Target, UPF0225 protein Mpe_A2093: MVPDAKHAPLPCPCGRPAYDRCCGRHVGTALPAPDAETLMRSRYSAFVLDRREHLLATWHASTRPAAIEPPPPGLRWLGLEVRQHRLTGPDAAEVEFVARSKLAGRAHRLHERSRFVRDQGRWFYLDGEIDPPVAG

Starting antibody Fv, each chain numbered sequentially: VH: QVQLVQSGAEVKKPGASVKVSCKGSGYTFTDHRMHWVRQAPGQRLEWIGEINPEYGITRYNQKFKGRVTLTVDISASTAYMELSSLRSEDTAVYYCAREIRGKQALDIWGQGTLVTVSS VL: DVVMTQSPLSLPVTPGEPASISCRSSQSLFLFDFGSLLNWYLQKPGQSPQLLIYGAFNRFSGVPDRFSGSGSGTDFTLKISRVEAEDVGVYYCMQSLFDEYTFGQGTKVEIK

Co-folded model of the target and the binder:
């Protein structure tokens, strides 16, 4: 092990510079995300890293699926672009993002407007709208 | 209870238009996309299109683009499907169906409206 | 266009016995945050379709637990652990990933 080179910060799957100081603070830890965007980024990173326990733990019980489907083998994650983060109420927020992936030579683009709620002091993913309407 | 109630059966001649209504009740109409699906006799279900009632934004099956128009009247909690230039192969039962918010699945369906196109 | 192919197209069953319906998609239906956007509907004779399963495995509210969905990507299965007389009708799978939703051909389940 070359400590400095091998322990240089790995980029976060969510696109920020350092996983350990970004999504890694929340994935697999007890530290709650301070806002909906941070939670959303941590959930994207959990998908990339196949950390399904984090996905279930951060999904609001009212909308939580029976199981988290693992990504298909060979799926390549191409990146995340967060387009908007806004509060829609004191305990409610939306995050709009684009995520791109590739499987068997076919590119795929997810455009989602996700809803988040804060419940008992913690943010949870509620649900999302695929290909949300463009204003105007 | 959540319901979708559609207008009654229609008999049309080729070349005419038909407009089917779908009234939603028991839920917040603008919270759910509305879809239209048809079924010709003995055939599979066929998706026609969707409308987001909050914004009036539509998507159509390419097969019907140019002949179908989806609209809503929010104050009446009613969706409409108008199909023009009718042909005999448009004879089918037409359903409206509500999408579960965030799941891309159709949980509540109208009773269906039979449209018969015959010369 | 995404083609959905069901097998079998006709399924005679004996009450109390299991039944299994296969659905194959010409393209992967997997989507981040949503899983496989594959849904199952039952159309009982003379009725509108009703939702059974969404997201490949999630039983819709009020659907009996004898119904279960499985599969991922392109290959999916609906199982009925113990068929009842009320389960007769045509079962459809539907993909809802792409702009144009598409249904399978239908599987007619009937009592032998």
């Amino acid at each position: 092990m070359v400590p400095d080179a091998k322990h240089a910060p790995l980029p976060c799957p969510c696109g920020r510079p350092a996983y350990d100081r970004c999504c890694g603070r929340h994935v697999g830890t007890a530290l709650p995300a301070p806002d909906a965007e941070t939670l959303m980024r941590s959930r994207y990173s959990a998908f990339v890293l196949d950390r399904r326990e984090h996905l279930l733990a951060t999904w609001h019980a009212s909308t939580r699926p029976a199981a988290i489907e693992p990504p298909p083998p060979g799926l390549r994650w191409l990146g995340l672009e967060v387009r908007q983060h806004r509060l829609t109420g004191p305990d409610a927020a939306e995050v709009e993002f684009v995520a791109r992936s590739k499987l068997a030579g076919r590119a795929h683009r997810l455009h989602e407007r996700s809803r988040f709620v804060r419940d008992q002091g913690r943010w949870f993913y509620l649900d999302g709208e695929i290909d949300p309407p463009v204003a105007g | 209870q959540v319901q979708l109630v559609q207008s009654g059966a229609e008999v049309k001649k080729p070349g005419a238009s038909v407009k089917v209504s779908c009234k939603g009740s028991g839920y917040t109409f603008t919270d759910h996309r509305m879809h239209w699906v048809r079924q010709a006799p003995g055939q599979r279900l066929e998706w026609i299109g969707e409308i987001n009632p909050e914004y009036g934004i539509t998507r159509y099956n390419q097969k019907f683009k140019g002949r179908v128009t989806l609209t809503v009247d929010i104050s009446a909690s009613t969706a409409y499907m108008e199909l023009s230039s009718l042909r005999s192969e448009d004879t089918a039962v037409y359903y409206c169906a509500r999408e579960i918010r965030g799941k891309q699945a159709l949980d509540i369906w109208g009773q269906g409206t039979l449209v018969t196109v015959s010369s | 266009d995404v083609v959905m192919t069901q097998s079998p197209l006709s399924l005679p069953v004996t009450p109390g016995e299991p039944a299994s319906i296969s659905c194959r998609s010409s393209q992967s239906l997997f989507l981040f945050d949503f899983g496989s956007l594959l849904n199952w509907y039952l159309q009982k004779p003379g009725q509108s379709p009703q939702l059974l399963i969404y997201g490949a495995f999630n039983r819709f509210s009020g659907v009996p637990d004898r119904f279960s969905g499985s599969g991922s990507g392109t290959d999916f299965t609906l199982k009925i652990s113990r068929v009842e007389a009320e389960d007769v009708g045509v079962y459809y799978c539907m993909q809802s990933l792409f702009d144009e939703y598409t249904f399978g051909q239908g599987t007619k389940v009937e009592i032998k």

All structures and effects on binding described here were computed rather than measured.

## Candidate 1: heavy N52R

Heavy Asn52, in CDR-H2, hydrogen-bonded to target Glu129. With the N52R swap, predicted affinity increased, and this candidate became the incumbent. Arginine formed a salt bridge with target Glu129 and a hydrogen bond to the backbone of target Asp131, although heavy Arg33 stopped packing against the glutamate. A longer, positively charged side chain probably suited this acidic stretch.

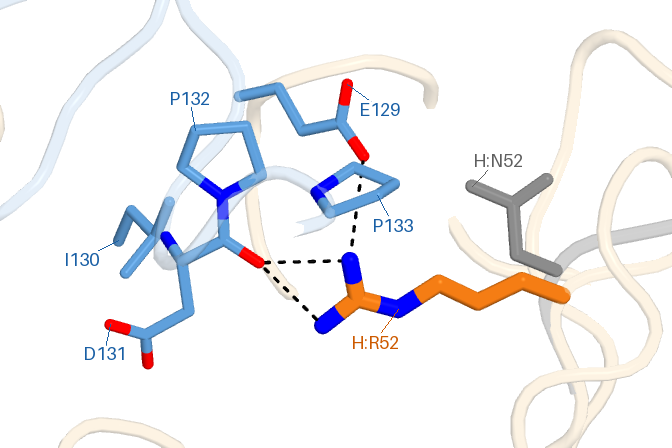
Heavy N52R, with the old side chain in gray, the new one in orange and target Glu129 through Pro133 in blue. Here and below, any dashes link polar atoms that lie close in one sampled model; the description keeps to bonds found in a majority of the models.

## Candidate 2: heavy I57T

I57T replaced a heavy CDR-H2 isoleucine that rested against target Pro133. Predicted affinity was essentially unchanged, so the incumbent stayed. The smaller, more polar threonine made no lasting contact, suggesting that the original packing contributed little.

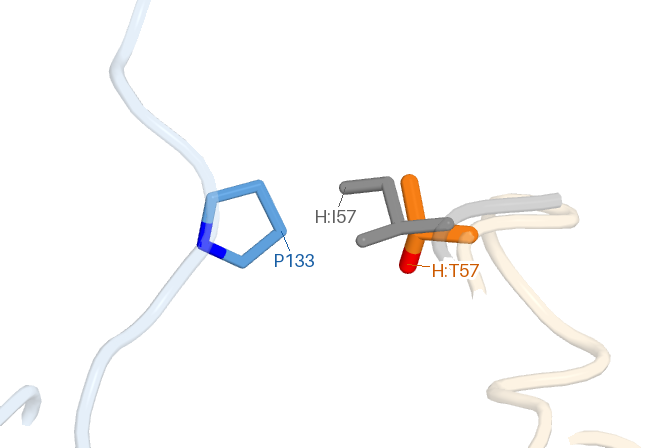
Heavy I57T beside target Pro133.

## Candidate 3: light Q27S

In CDR-L1, light Gln27 lay against target Arg106 and hydrogen-bonded to it. Q27S left predicted affinity about level and was not kept. Serine still made a hydrogen bond to that arginine but gave up the packing, so glutamine's extra length appeared dispensable.

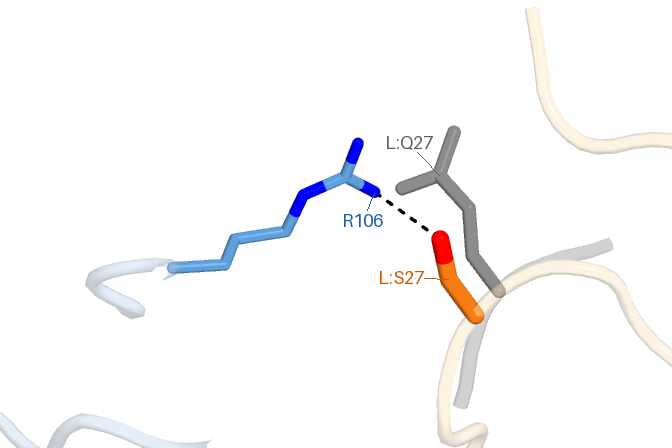
Light Q27S with target Arg106.

## Candidate 4: light G35K

G35K put a long, charged side chain on light Gly35, a CDR-L1 residue that only grazed target Glu69. Predicted affinity decreased sharply, and the swap was dropped. The complex could not be modelled reliably, leaving no new contacts to interpret. The loop may have needed glycine's small size or its unusual backbone freedom.

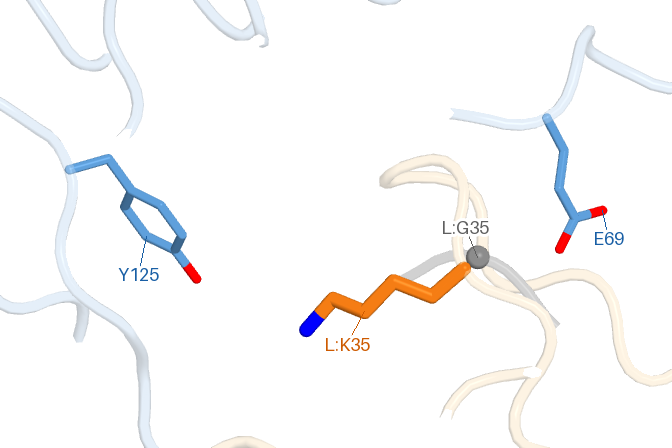
Light G35K with target Glu69 and Tyr125.

## Candidate 5: heavy K103Y

Heavy Lys103, in CDR-H3, made marginal contact with target Thr63 in the incumbent. The K103Y swap had no appreciable effect on predicted affinity and was set aside. Tyrosine merely brushed target Trp59 and Pro65, apparently finding no snug site for its ring. The salt bridge between heavy Arg52 and target Glu129 also disappeared, without an evident net cost.

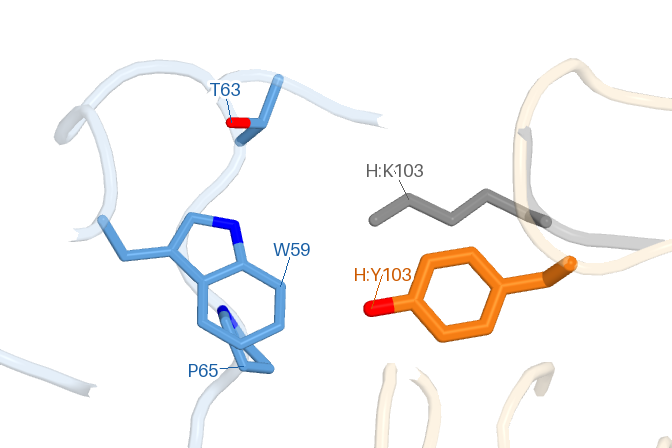
Heavy K103Y with target Trp59, Thr63 and Pro65.

## Candidate 6: light F57K

The ring of light Phe57, in CDR-L2, leaned on target Glu69. Predicted affinity held steady after F57K, and the incumbent remained. Although lysine could in principle pair with the glutamate, it found no stable partner. The ring's contact seemed to matter little.

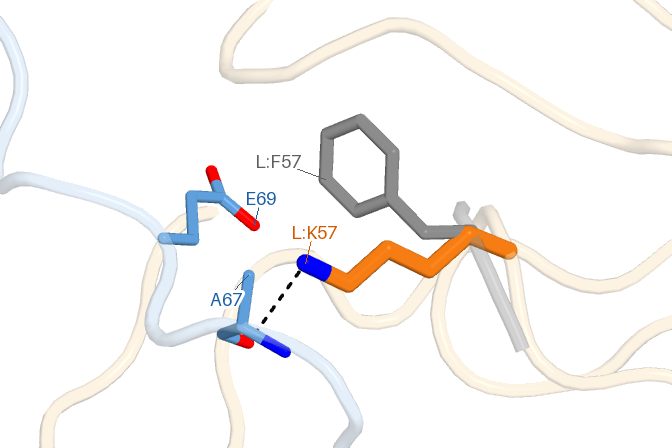
Light F57K with target Ala67 and Glu69.

## Candidate 7: light G35Y

G35Y introduced an aromatic ring at light Gly35, which lay just within reach of target Glu69. A large decrease in predicted affinity ruled it out, and no dependable binding arrangement emerged. Since tyrosine and lysine fared alike despite their different chemistry, added bulk or lost backbone freedom was a likelier cause than charge.

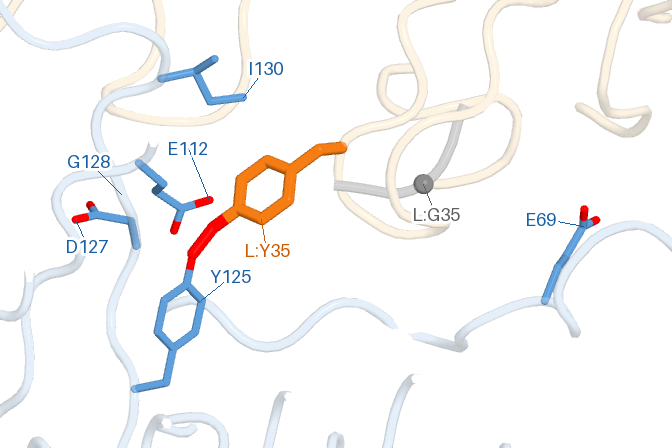
Light G35Y with target residues including Glu69, Glu112 and Tyr125.

## Candidate 8: light F32G

F32G removed the side chain of light Phe32, which reached from CDR-L1 into a hydrophobic patch of target Tyr44, Phe47, Trp77, Phe97, Ala99 and Leu110. Predicted affinity decreased, so phenylalanine stayed. Glycine only skimmed target Phe47 and Trp77, while light Asp33 shifted its packing from target Glu112 to Phe47. Leaving nonpolar surface uncovered probably caused the loss.

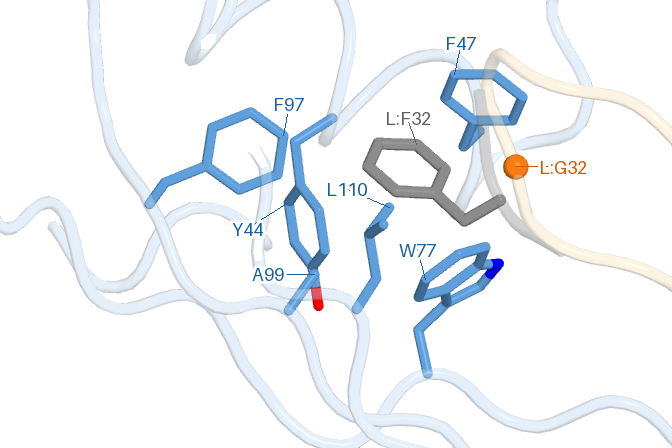
Light F32G with target Tyr44, Phe47, Trp77, Phe97, Ala99 and Leu110.

## Candidate 9: light F32P, F34Y and N58L

This candidate combined light F32P, F34Y and N58L. Light Phe32 had occupied the hydrophobic patch, light Phe34 had lain against target Glu112, Gly128 and Ile130, and light Asn58, in CDR-L2, had grazed target Pro65 and Ala66. Predicted affinity scarcely moved, and the combination was not adopted.

Proline packed against target Trp77, and leucine against target Ala66. Tyrosine contacted target Leu110, Glu112 and Ile130, hydrogen-bonding to the glutamate. Meanwhile, light Asp33 lost its salt bridge with target Arg43 and moved from target Glu112 onto Phe47 and Leu110. Gains and losses may have cancelled, but this candidate could not separate them.

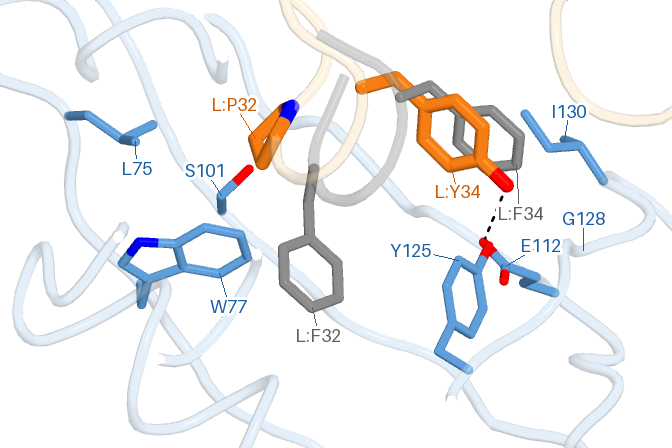
Light F32P and F34Y with target residues including Trp77, Glu112 and Ile130.

## Candidate 10: light D33M

Light Asp33, in CDR-L1, formed a salt bridge with target Arg43 and touched target Tyr125, but also pressed against the similarly charged target Glu112. D33M increased predicted affinity and was carried forward.

Methionine settled among target Tyr44, Phe47, Phe97 and Leu110. Its neighbours adjusted: light Phe32 traded target Phe97 and Leu110 for Leu75 and Ser101, and light Phe30 traded target Pro71 for Leu103. Burying a flexible nonpolar side chain and removing the repulsion probably outweighed the lost salt bridge.

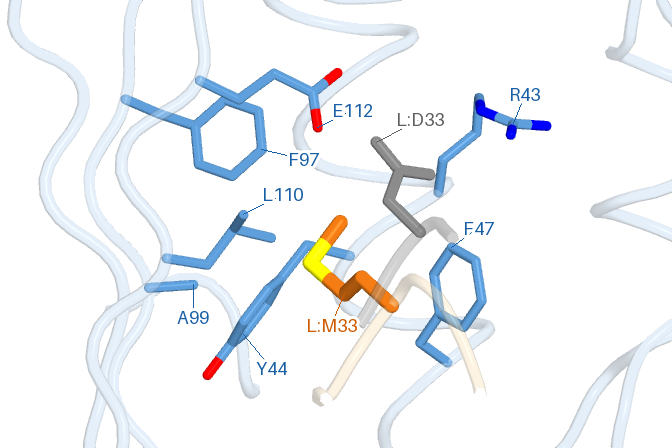
Light D33M with target Arg43, Tyr44, Phe47, Phe97, Ala99, Leu110 and Glu112.

## Candidate 11: light F32G beside Met33

F32G was applied to the new incumbent, in which light Phe32 touched target Tyr44, Phe47, Leu75, Trp77 and Ser101. The result was a decrease in predicted affinity, and the swap was discarded. Glycine made only faint contact with target Trp77 and Ser101. Light Met33 picked up target Trp77, but apparently could not make up for the missing side chain.

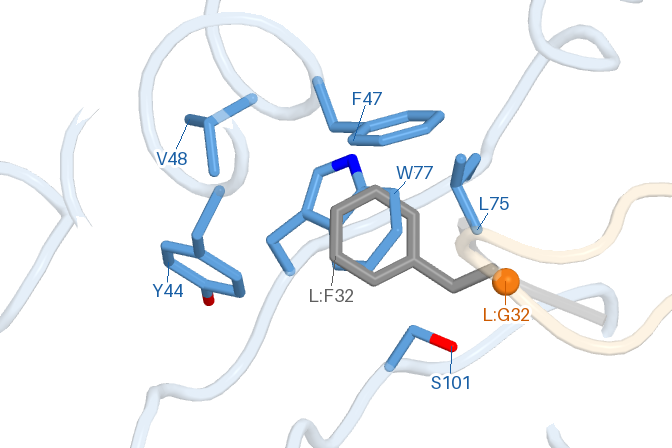
Light F32G with target residues including Phe47, Leu75, Trp77 and Ser101.

## Candidate 12: heavy I57A

I57A shortened heavy Ile57, which still rested on target Pro133. With predicted affinity about the same, the incumbent stood. Alanine hardly reached the proline, and elsewhere light Asn58 gained a hydrogen bond to the backbone of target Ala66. As with threonine, bulk here seemed unimportant.

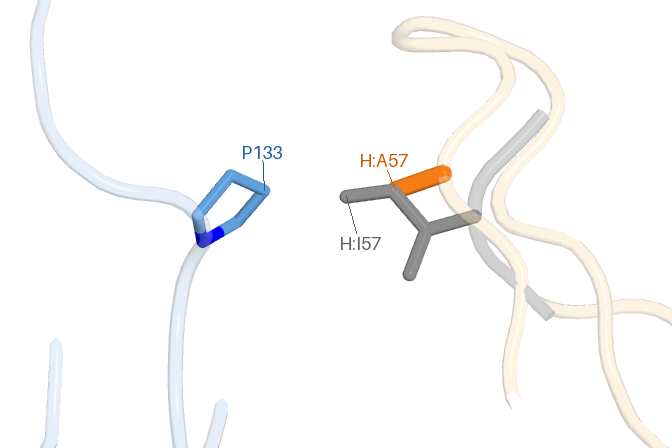
Heavy I57A beside target Pro133.

## Candidate 13: heavy Y55P and I57L, light G35K

Heavy Y55P and I57L changed CDR-H2 residues that both lay against target Pro133, while light G35K replaced the glycine near target Glu69. Predicted affinity decreased steeply, and none of the swaps was kept.

The antibody shifted on the target. Neither new heavy residue held a contact, and the lysine hydrogen-bonded to target Tyr125. Heavy Arg101 took over the salt bridge to target Glu129 from heavy Arg52, moving away from target Arg115 but close to Arg113, another positive charge. Heavy Arg33 lost its hydrogen bond to the backbone of target Ile130. Light G35K, very damaging alone, was the likeliest cause, though the heavy swaps may have contributed.

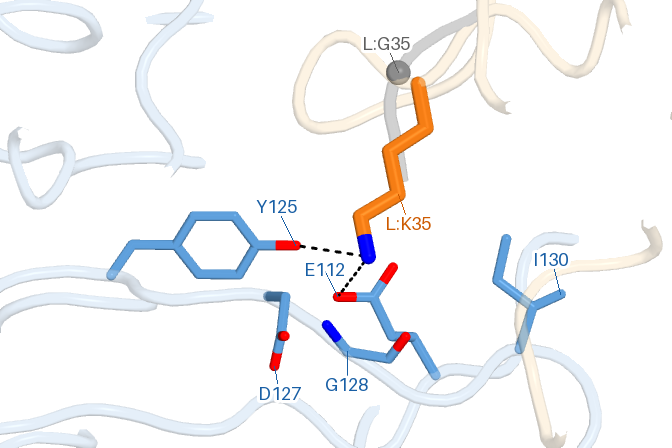
Light G35K, with the old binder overlaid on the new pose, near target Glu112, Tyr125, Asp127, Gly128 and Ile130.

## Candidate 14: light F34Y

F34Y added a hydroxyl to light Phe34, whose ring now lay across target Leu110, Glu112 and Ile130. Predicted affinity increased, making this the incumbent. Tyrosine preserved that packing and hydrogen-bonded to target Glu112, while light Asn58 gained a hydrogen bond to the backbone of target Ala66. A ring with a polar tip probably suited this boundary between nonpolar and acidic surface.

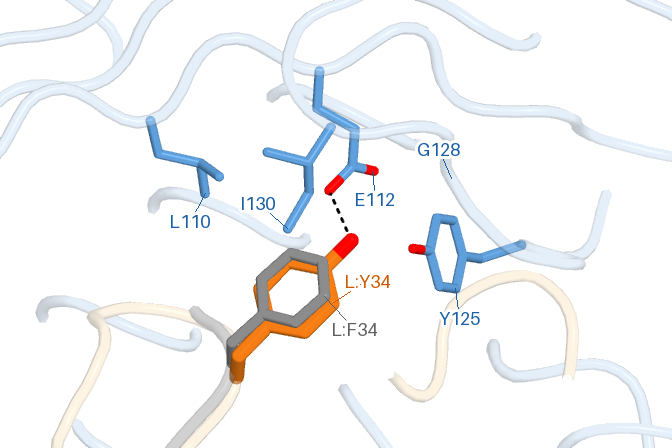
Light F34Y with target residues including Leu110, Glu112 and Ile130.

## Candidate 15: light S28Q

Light Ser28, in CDR-L1, had only glancing contact with target Leu103. S28Q produced no clear change in predicted affinity and was left out. Glutamine packed against that leucine and light Phe98 against target Arg106, while light Phe57 lost contact with target Ala67. The added packing apparently brought no net benefit.

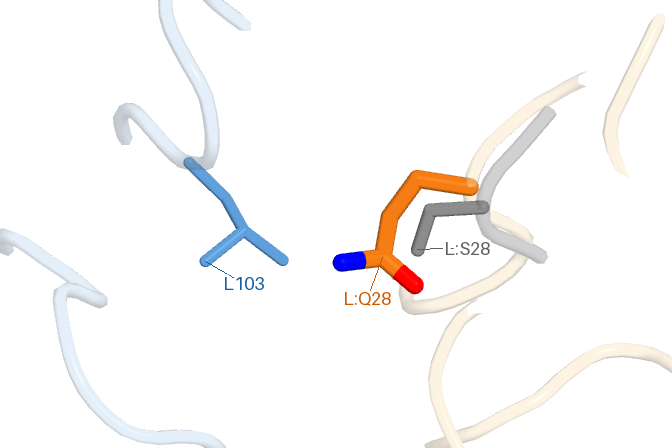
Light S28Q beside target Leu103.

## Candidate 16: light F32P, N58L and F98S

Light F32P, N58L and F98S were made together. In the incumbent, light Phe32 touched target Tyr44, Phe47, Trp77 and Ser101, light Asn58 hydrogen-bonded to the backbone of target Ala66, and light Phe98, in CDR-L3, brushed target Arg106. The combination increased predicted affinity, and all three swaps were carried forward.

Proline nestled against target Leu75, Trp77 and His108, leucine covered target Pro65 and Ala66, and serine had no persistent contact. Light Phe30 let go of target Leu103, as light Met33 did of target Tyr44. Proline may have stiffened the loop while keeping nonpolar contact that glycine could not offer, but no single swap could be credited.

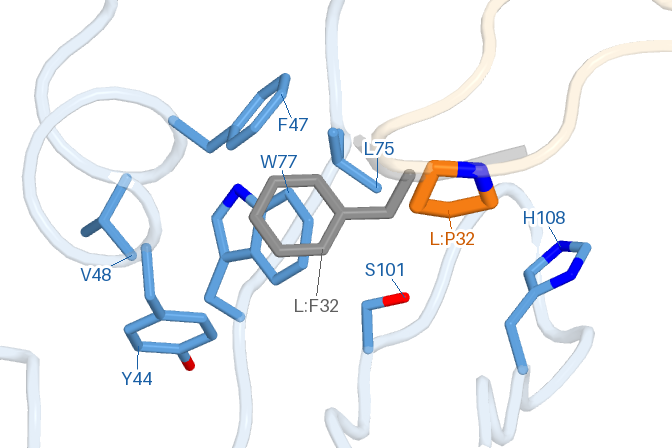
Light F32P with target residues including Tyr44, Phe47, Leu75, Trp77 and His108.

## Candidate 17: heavy R52L

R52L replaced heavy Arg52, which paired with target Glu129 and hydrogen-bonded to the backbone of target Asp131. Predicted affinity decreased, and arginine was retained. Leucine touched target Pro133 but could make neither polar interaction, and heavy Arg33 lost its hydrogen bond to the backbone of target Ile130. Nonpolar packing seemed a poor substitute at this acidic site.

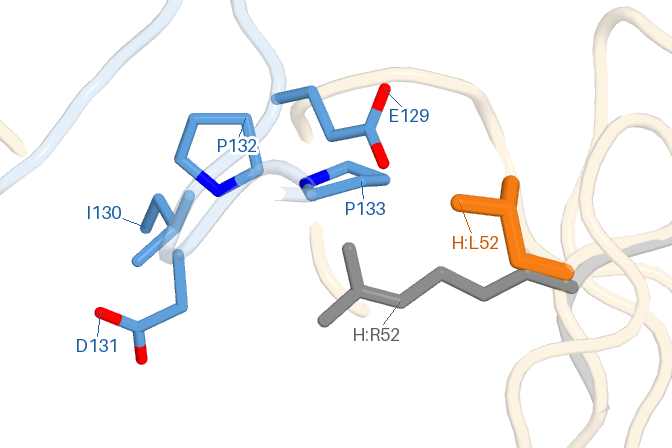
Heavy R52L with target Glu129 through Pro133.

## What the predictions favored

Candidate 16 was the best overall, with a large increase in predicted affinity over the start and a confidently modelled interface. It carried heavy N52R and light F32P, D33M, F34Y, N58L and F98S.

Its sequence: VH: QVQLVQSGAEVKKPGASVKVSCKGSGYTFTDHRMHWVRQAPGQRLEWIGEIRPEYGITRYNQKFKGRVTLTVDISASTAYMELSSLRSEDTAVYYCAREIRGKQALDIWGQGTLVTVSS VL: DVVMTQSPLSLPVTPGEPASISCRSSQSLFLPMYGSLLNWYLQKPGQSPQLLIYGAFLRFSGVPDRFSGSGSGTDFTLKISRVEAEDVGVYYCMQSLSDEYTFGQGTKVEIK

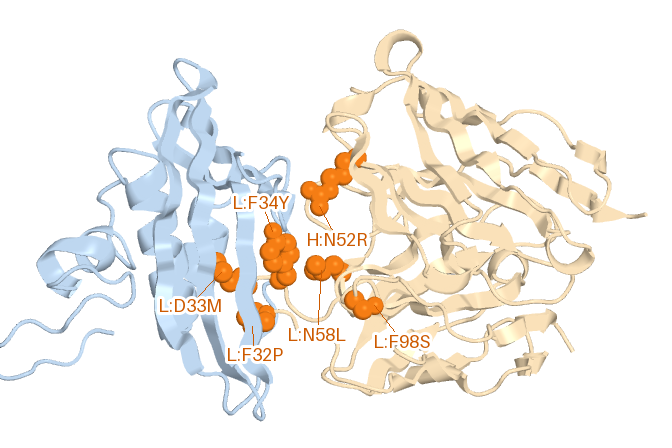
The whole final complex, with the target in pale blue, the binder in pale orange and side chains that differ from the start as orange spheres.

CDR-L1 carried much of the modelled interface. The predictions favored nonpolar methionine over aspartate at light 33, against target Phe47, Trp77, Phe97 and Leu110, and tyrosine at light 34, where it could both pack and hydrogen-bond to target Glu112. Light 32 needed nonpolar contact near target Trp77, supplied by phenylalanine or, alongside light Met33, Leu58 and Ser98, by proline. Light Phe30 and Ser36 engaged the target loop around Glu69 but were never varied. On the heavy chain, the predictions favored a long, positive hydrogen-bond donor at position 52, facing target Glu129 and the Asp131 backbone.

The single swaps tried at heavy 57 and 103 and at light 27, 28 and 57 made little difference. The changes to avoid, by these predictions, were stripping light 32 to glycine, making heavy 52 hydrophobic and, above all, putting a large side chain in place of light Gly35.